# Side-chain swaps in a minibinder against a Chryseobacterium sorting domain protein

The starting design was an 80-residue minibinder that rested two helices against a largely loop-built surface of its target, a secretion system C-terminal sorting domain-containing protein from Chryseobacterium. All structures and effects on binding described here came from computational prediction, and none was measured in a laboratory.

Target sequence: MKFKLLFTALSLSLSLAAYGQNISFESAEGYTLGEINNQQGWSYYGTTTPNTATIINTTSTLGTNSANVLGTNSFDDGGIRKNVVGFNKTEFSFDYKISALDESDYFIAVRDNSNTILAAFVINYEQGNVAIYDGIIDDAIETSIDVTPNTWYNFKMVVDMTNHSVQYFLNNTSLGSKNFLTTTTGFQVIDFAYDDFDSGFTVDNIKILNADNLSTAEISQVNHLNVYPNPTTDYLHILTKENIEDVEIYDLSGKLVIRDRSGKNEISVSFLKTATYIIKVKTKQSTFSAKFSKK

Starting binder sequence: MKLKFKYGDLVYAELDENGKVLKVSITITDLEILKQAYKSIVKQVKENNEGLTKEQVKAILRSIKALFKEHKPEIEEKLK

Structure prediction before any mutation:
Amino acid sequence: MKFKLLFTALSLSLSLAAYGQNISFESAEGYTLGEINNQQGWSYYGTTTPNTATIINTTSTLGTNSANVLGTNSFDDGGIRKNVVGFNKTEFSFDYKISALDESDYFIAVRDNSNTILAAFVINYEQGNVAIYDGIIDDAIETSIDVTPNTWYNFKMVVDMTNHSVQYFLNNTSLGSKNFLTTTTGFQVIDFAYDDFDSGFTVDNIKILNADNLSTAEISQVNHLNVYPNPTTDYLHILTKENIEDVEIYDLSGKLVIRDRSGKNEISVSFLKTATYIIKVKTKQSTFSAKFSKK
Amino acid sequence: MKLKFKYGDLVYAELDENGKVLKVSITITDLEILKQAYKSIVKQVKENNEGLTKEQVKAILRSIKALFKEHKPEIEEKLK
Repeated sequence: MKFKLLFTALSLSLSLAAYGQNISFESAEGYTLGEINNQQGWSYYGTTTPNTATIINTTSTLGTNSANVLGTNSFDDGGIRKNVVGFNKTEFSFDYKISALDESDYFIAVRDNSNTILAAFVINYEQGNVAIYDGIIDDAIETSIDVTPNTWYNFKMVVDMTNHSVQYFLNNTSLGSKNFLTTTTGFQVIDFAYDDFDSGFTVDNIKILNADNLSTAEISQVNHLNVYPNPTTDYLHILTKENIEDVEIYDLSGKLVIRDRSGKNEISVSFLKTATYIIKVKTKQSTFSAKFSKK
Repeated sequence: MKLKFKYGDLVYAELDENGKVLKVSITITDLEILKQAYKSIVKQVKENNEGLTKEQVKAILRSIKALFKEHKPEIEEKLK
């Protein structure tokens, strides 16, 4: 009896490690509106006080709910933190918006269990410039991209523990790559933080996915194929000038879930389960791939 | 070049065009007034930056934020 239960638990753990995690703050995931602290493994970062960080339903990118952290003018670092199960190669993405410029700086970091930063985005208060963390020099390096307040952006990083490297993206556009210390032990903690100069942020659509099964060429091909909306609910549009011959959509286990040979640039995905999928598009000239998220 | 910013009698700040602090006096003892003073000084920098580069404005704004961030613990220490 006990050995069968242990075997069952081990099988479930292996299945979860293959697919990763999706967090959209919905009731189906066990979230309720209000105080986020102690919901589903979330805790406060720094000096954040009760009722500062809450699940809300007034803005979202996936479902109806999101996590919101208020500006409280503490002039101290604050935010929310979660222990997570990362992979040897992890794709970490989220939708994010800041509430104002000229106020808080914002930090989104990945750490190991010793609190060492592997990767981070920094959004500065002056112009909303997005900086990317370099773990070798221990500094965030400005990019050419500035974000606008009250606007959702998709942030993504691909963290590779074998090469101790991270690739950074904003709205699927590469911001470059950096390295981190070889003494880091894993992708283990995520922080959504700020220095609380009276402005806050909202986060939704968090994904922590296993990227070990994807080749570098497939990741590069994702950057060449434009599909929208991403995330989607009902339809996926393929932006290409070439005549489409074949469209295949796979789940992350490699199972074919949709095949379409109609040549249309629009594919119905309304029946797909909420998850990340891979779309492959074959034309006469080329084969393209991209990842997309189904709400 | 010297850049001067003030908030009533409670804040005086003098910086060079590269954000180096030349003189500073902050006598604020209330955190809400400190917030208002900070917002006022940032507005003054943004409205009075003719002849400065984007990089110089960023350096000045970063120095001002640092001054106010450092002042908060001084308020808390005196109240104890």

The target site combined many acidic side chains with the aromatic rings of F75, Y125 and F197. On the binder's first helix, L34 and K35 lay against target F75, Y38 met target F197, and K39 and K46 formed salt bridges with target D198 and D102, respectively. On the second helix, L61 leaned on target Y125 and E126, while the binder's K58, R62, K65, K69 and K72 paired with target carboxylates.

Each round applied one or more swaps to the current lead, meaning the highest-ranked design up to that point. Swaps always refer to binder residues.

## K65->I

The swap K65->I, in the second helix, was predicted to destabilize the complex. The lysine had formed salt bridges with target D105 and D195, hydrogen-bonded to the backbone of target E103, and lain against target Y125 and F197. The variant could not be placed with confidence. Isoleucine offers hydrocarbon to the rings but nothing to the acids, which probably accounted for the loss.

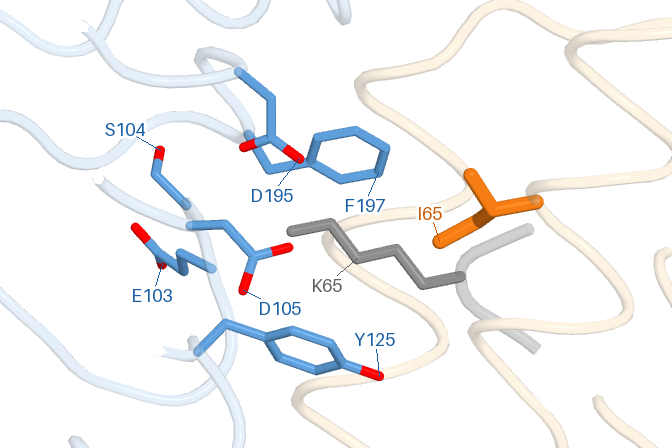
K65->I overlaid on the earlier pose, with the old side chain in gray, the new one in orange, and target E103, D105, Y125, D195 and F197 in blue. Throughout, dashed lines are the polar contacts of just the one model drawn; a bond that most other predictions lack is treated as absent in the text.

## E32->Q + Y38->R

With E32->Q + Y38->R in the first helix, the design ranked lower than the start. Binder E32 had made no lasting contact, whereas Y38 had rested on target F197, and the variant had no dependable binding geometry. Exchanging a ring for a flexible, charged side chain may have weakened that packing, although the two swaps were not tested apart.

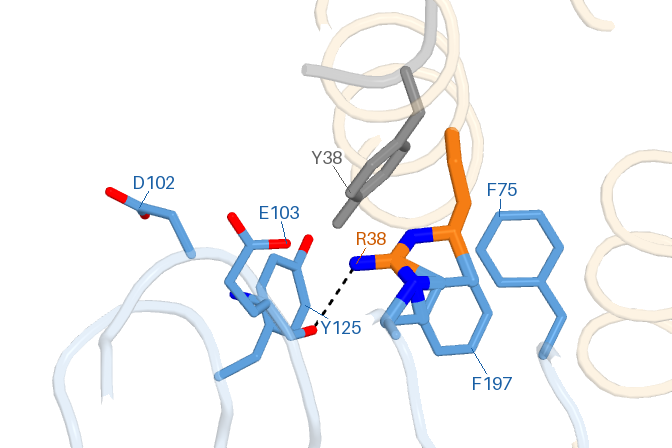
Y38->R with target F75, D102, E103, Y125 and F197.

## L61->I + K65->Q

The pair L61->I + K65->Q was expected to hurt binding. Binder L61 had touched target Y125 and E126 and made a backbone hydrogen bond to the former, and no reliable pose showed what replaced these contacts. Glutamine at 65 can donate hydrogen bonds but, like the earlier isoleucine, carries no charge. Both results fitted a need for a cation there, though the altered branching at 61 could also have contributed.

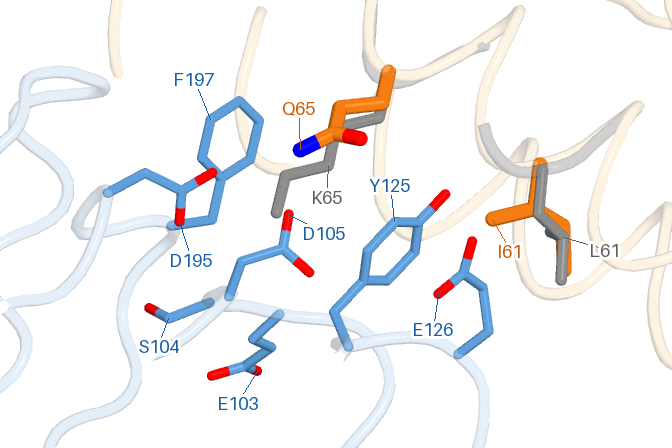
L61->I + K65->Q overlaid on the earlier pose, near target D105, Y125, E126, D195 and F197.

## K54->H + L61->F

Combining K54->H + L61->F in the second helix lowered the ranking. Binder K54 had lain against target Q127, next to the target residues met by L61. A rigid phenyl ring might have fitted that loop less well than leucine, but the variant's placement was uncertain and either swap could have been responsible.

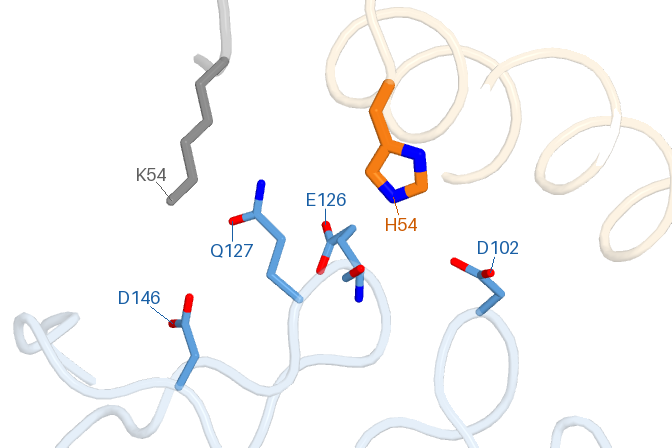
K54->H superimposed on the earlier pose, with target D102, E126, Q127 and D146.

## L31->M

The swap L31->M left the ranking essentially unchanged, and the starting design remained the current lead. This first-helix leucine had no persistent partner on the target, so exchanging it for another hydrophobic residue plausibly mattered little. The variant's pose was too uncertain to assign contacts to the methionine.

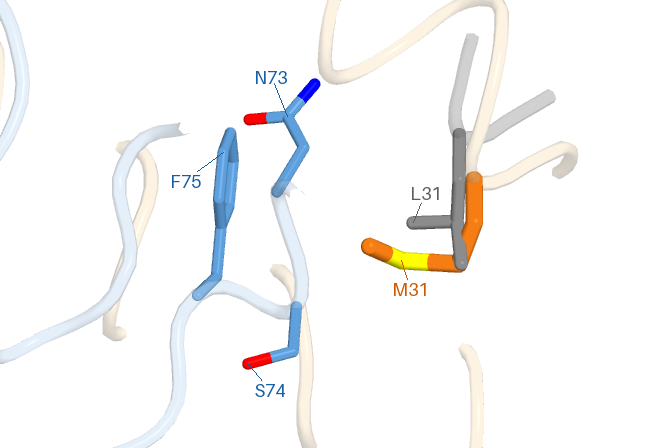
L31->M beside target N73, S74 and F75.

## K39->Y

In the first helix, K39->Y was predicted to stabilize the complex, and the variant became the current lead. The lysine's salt bridge to target D198 gave way to a tyrosine that lay against target F75 and hydrogen-bonded to target N73 and the backbone of target F197. A ring tipped with a hydroxyl appeared to suit this mixed aromatic and polar patch.

The gain came despite changes elsewhere. Binder L34 lost its contact with target F75, binder R62 lost a backbone hydrogen bond to target Y125, and binder E55 came close to the like charge of target E142.

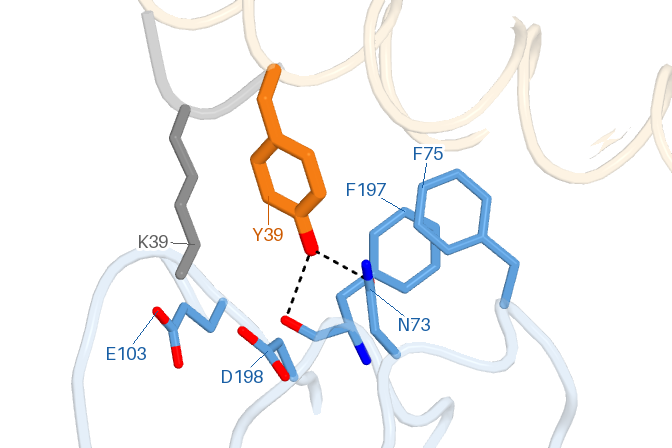
K39->Y among target N73, F75, E103, F197 and D198.

## K35->M + R62->A

The variant carrying K35->M + R62->A ranked far lower than the new lead. Binder K35 had rested on target N73 and F75 and hydrogen-bonded to the N73 backbone, while binder R62 only grazed target N124 and Y125 at this stage. No trustworthy pose emerged. Removing a positive charge from each helix probably made the binder a poorer match for the acidic site, but the cost could not be divided between the swaps.

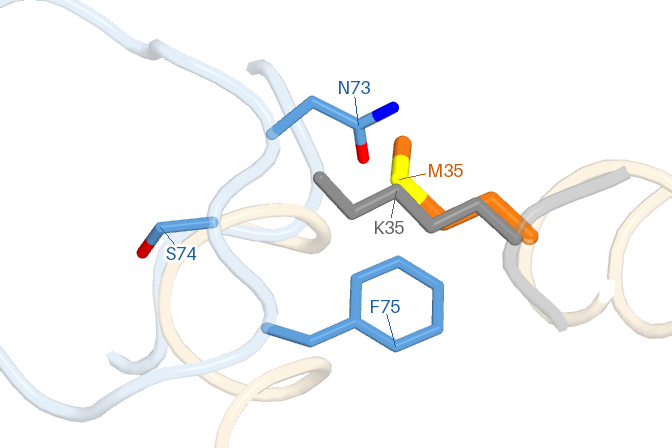
K35->M overlaid on the earlier pose, beside target N73, S74 and F75.

## Y39->S + K58->H + L61->W

Together, Y39->S + K58->H + L61->W were predicted to destabilize the complex, and the binder's position was left unresolved. Serine was probably too short to reproduce the contacts of Y39 with target N73, F75 and F197. Histidine, being mostly neutral, was unlikely to preserve the salt bridge from K58 to target E142. Tryptophan added bulk where L61 had met target E126, making this another unfavorable combination with an aromatic residue at 61, though none isolated that position.

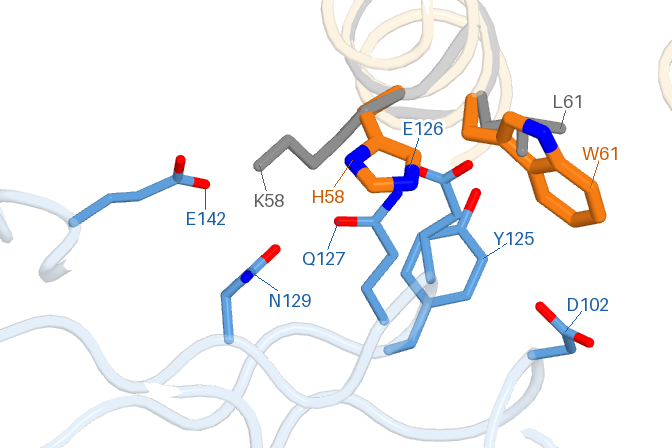
K58->H + L61->W laid onto the earlier pose, with target Y125, E126, Q127 and E142.

## L31->Q + L34->M + Y38->F

The first-helix swaps L31->Q + L34->M + Y38->F were expected to help, and all three were carried forward. Neither leucine had held a steady contact in the preceding lead. Now Q31 formed backbone-mediated hydrogen bonds with target N73, and M34 reached target F75. The ring at 38, previously against target F75 and F197, lay against target Y125 and F197.

Nearby, binder V42 gained contact with target Y125. Binder K35 gave up target F75 and its hydrogen bond to the N73 backbone for a salt bridge with target D198, and binder Y39 lost its hydrogen bond to target N73. The helix seemed to cover the target's aromatic residues more fully, but no single swap could be credited.

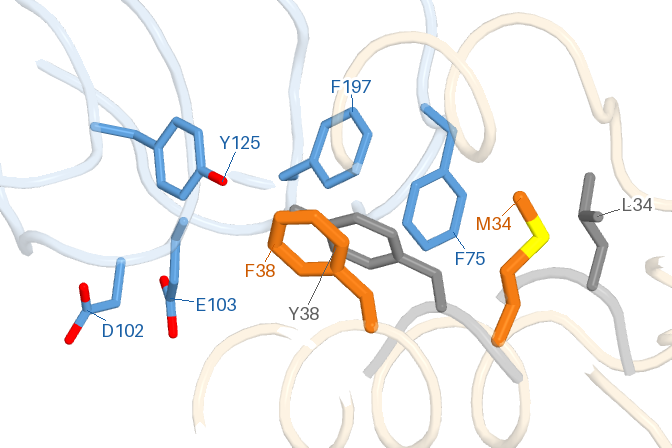
L34->M + Y38->F with target F75, D102, E103, Y125 and F197.

## L15->F

A single swap in the binder's second strand, L15->F, ranked far lower than the current lead. The leucine had no regular contact with the target, and the variant lacked a credible pose, so interface contacts did not explain the result. One possibility was that the larger ring disturbed the binder's own fold.

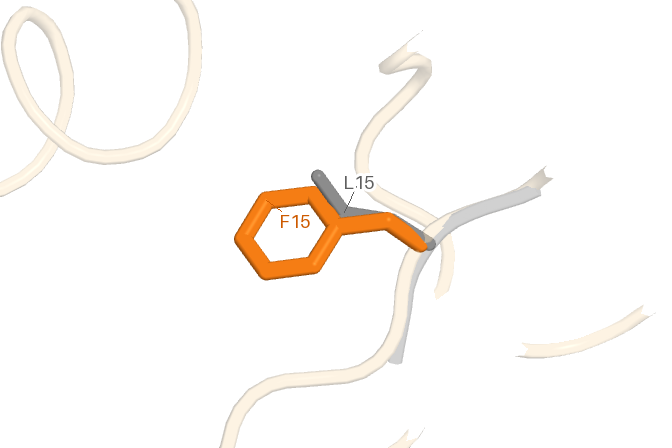
L15->F overlaid on the earlier pose, with no target residue near enough to draw.

## E32->I + K46->F

The combination E32->I + K46->F was predicted to destabilize the complex severely. Binder E32 had merely brushed target N73, but K46, farther along the first helix, had formed a salt bridge with target D102 and a hydrogen bond to the backbone of target E126. Phenylalanine can make neither interaction. That made position 46 the likelier cause, although the swaps came together and the variant could not be reliably positioned.

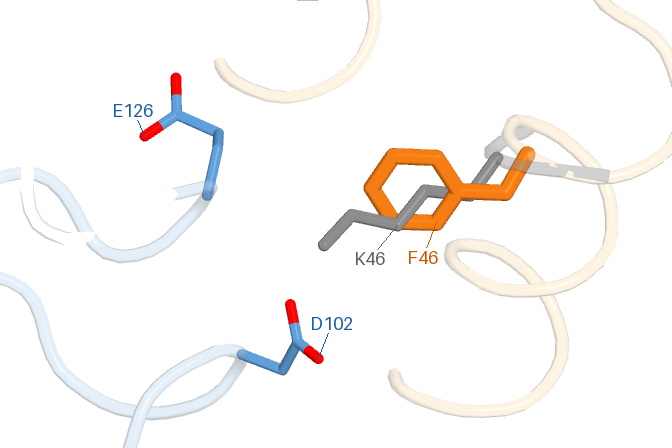
K46->F superimposed on the earlier pose, near target D102 and E126.

## K54->S

On its own, K54->S was expected to hurt binding greatly. This second-helix lysine no longer had a steady target partner in the current lead, and the serine variant yielded no convincing pose. The contacts therefore offered no explanation. Weaker long-range attraction to the acidic target, or serine's lower preference for helices, may have played a part.

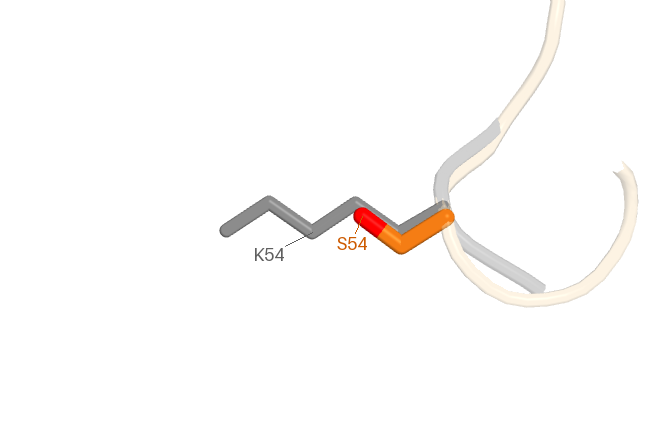
K54->S laid onto the earlier pose, with no target residue within drawing distance.

## Q31->E

The ranking fell far lower with Q31->E. Whereas glutamine had hydrogen-bonded with target N73, glutamate only skimmed target S74. The binder also shifted, separating its K35 from target D198 and its F68 from target F197. Glutamate is nearly the same size as glutamine but is negatively charged and lacks the amide donor, so repulsion from the acidic surface and lost hydrogen bonding were both plausible causes.

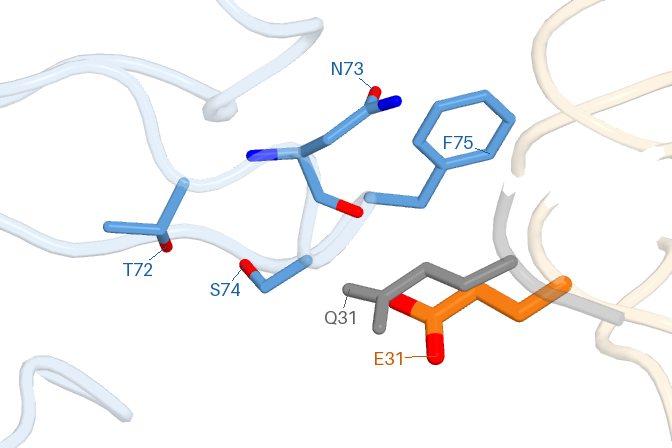
Q31->E beside target T72, N73, S74 and F75.

## K69->H

A large destabilization was predicted for K69->H in the second helix. The lysine had paired with target D77 and lain along target D195 and F197. The variant adopted a different pose, in which histidine hydrogen-bonded to target D105 and touched target Y125. These new contacts evidently did not compensate, suggesting that lysine's reach and charge had helped hold the earlier arrangement.

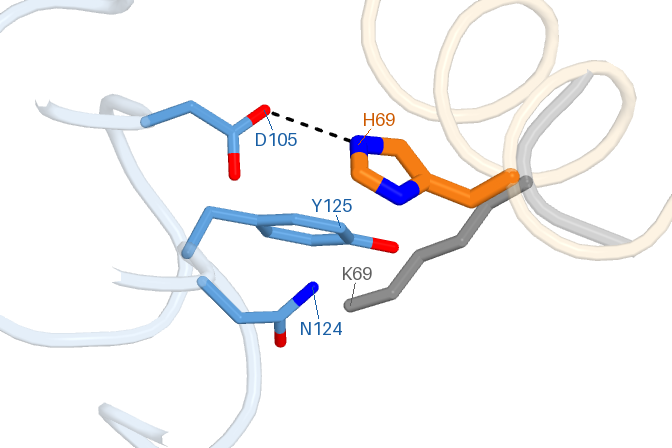
K69->H with the old binder laid onto the new pose, near target D105, N124 and Y125.

## V24->S + L79->N

The design with V24->S + L79->N ranked higher and became the current lead. Binder position 24 lay in the third strand and position 79 near the end of the second helix, and neither engaged the target consistently before or after. Both swaps replaced hydrophobic side chains with polar ones, which may have acted through the binder's own structure, but the contacts left the gain unexplained.

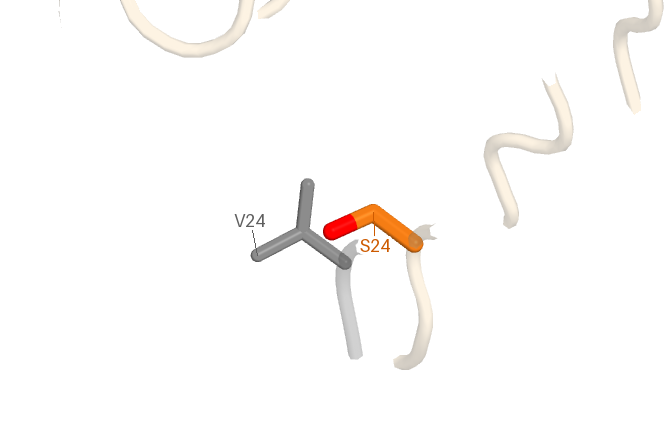
V24->S, with no target residue close enough to appear.

## Y39->K + A66->I

The pair Y39->K + A66->I was predicted to stabilize the complex and was kept in the current lead. Binder Y39 had by then lost its steady contacts, and the restored lysine lay against target E103 in a salt bridge, a different pairing from its original one with target D198. Binder position 66 had no lasting target contact as either alanine or isoleucine. One helical turn away, binder R62 left target E142 and gained a salt bridge to target D105, a hydrogen bond to target N124 and contact with target Y125.

Since tyrosine had earlier outranked lysine at 39, the preference there may have depended on the surrounding residues. An indirect contribution from I66 could not be excluded.

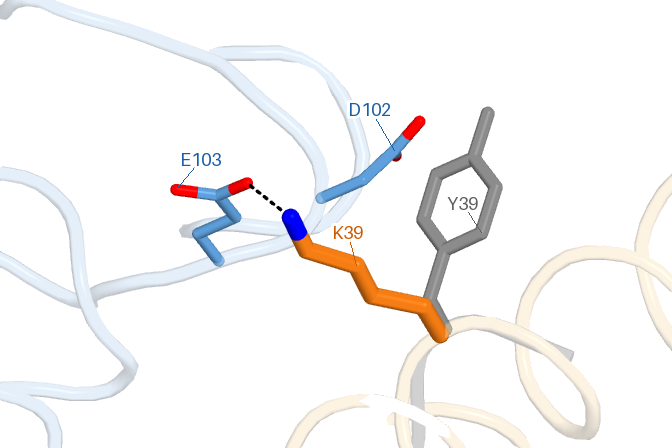
Y39->K beside target D102 and E103.

## F38->S + R62->S

Introducing F38->S + R62->S was expected to hurt badly, and the current lead was retained. Binder F38 had rested on target Y125 and F197, while binder R62 had bridged target D105 and E126, hydrogen-bonded to target N124 and lain against target Y125. The variant had no well-defined placement. Serine probably could replace neither the ring's surface nor the arginine's reach and charge, though their separate costs were unknown.

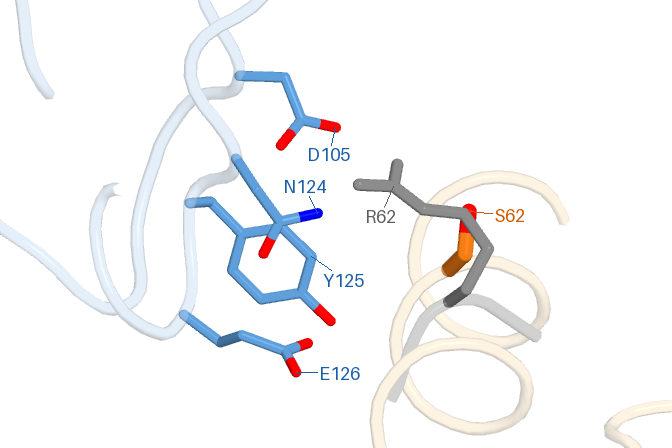
R62->S with target D105, N124, Y125 and E126.

## The resulting design and the target's preferences

The best design overall was the lead obtained with Y39->K + A66->I. It ranked far higher than the start and had a confidently predicted interface. Because position 39 had returned to lysine, its net changes were V24->S + L31->Q + L34->M + Y38->F + A66->I + L79->N.

Final binder sequence: MKLKFKYGDLVYAELDENGKVLKSSITITDQEIMKQAFKSIVKQVKENNEGLTKEQVKAILRSIKILFKEHKPEIEEKNK

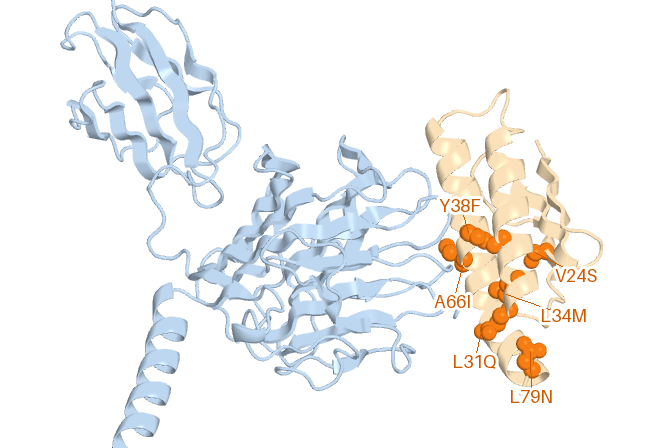
The whole final complex, with the target in pale blue, the binder in pale orange and side chains that differ from the start as orange spheres.

The predictions favored a binder that covered the target's aromatic residues with nonpolar groups and met the surrounding acids with long, positive side chains. On the first helix, this meant a neutral amide at 31 by target N73, a flexible hydrophobic residue at 34 on target F75, and an aromatic ring at 38 against target Y125 and F197. Lysines at binder positions 35, 39 and 46 met target D198, E103 and D102, respectively, although tyrosine had served at 39 in an earlier setting.

On the second helix, single swaps supported lysine at 65 and 69, both of which finished against target D195 and F197. Evidence for leucine at 61 and arginine at 62, beside target Y125 and E126, came only from combined swaps. Binder K58 and K72 extended the charge pairing to target E142 and D76.

The predictions disfavored an acid at 31, loss of the ring at 38, and replacement of the second helix's cations with mostly neutral residues, including serine at 54. Phenylalanine at 15 was also strongly disfavored, so even positions without a steady target contact could not be assumed free to change.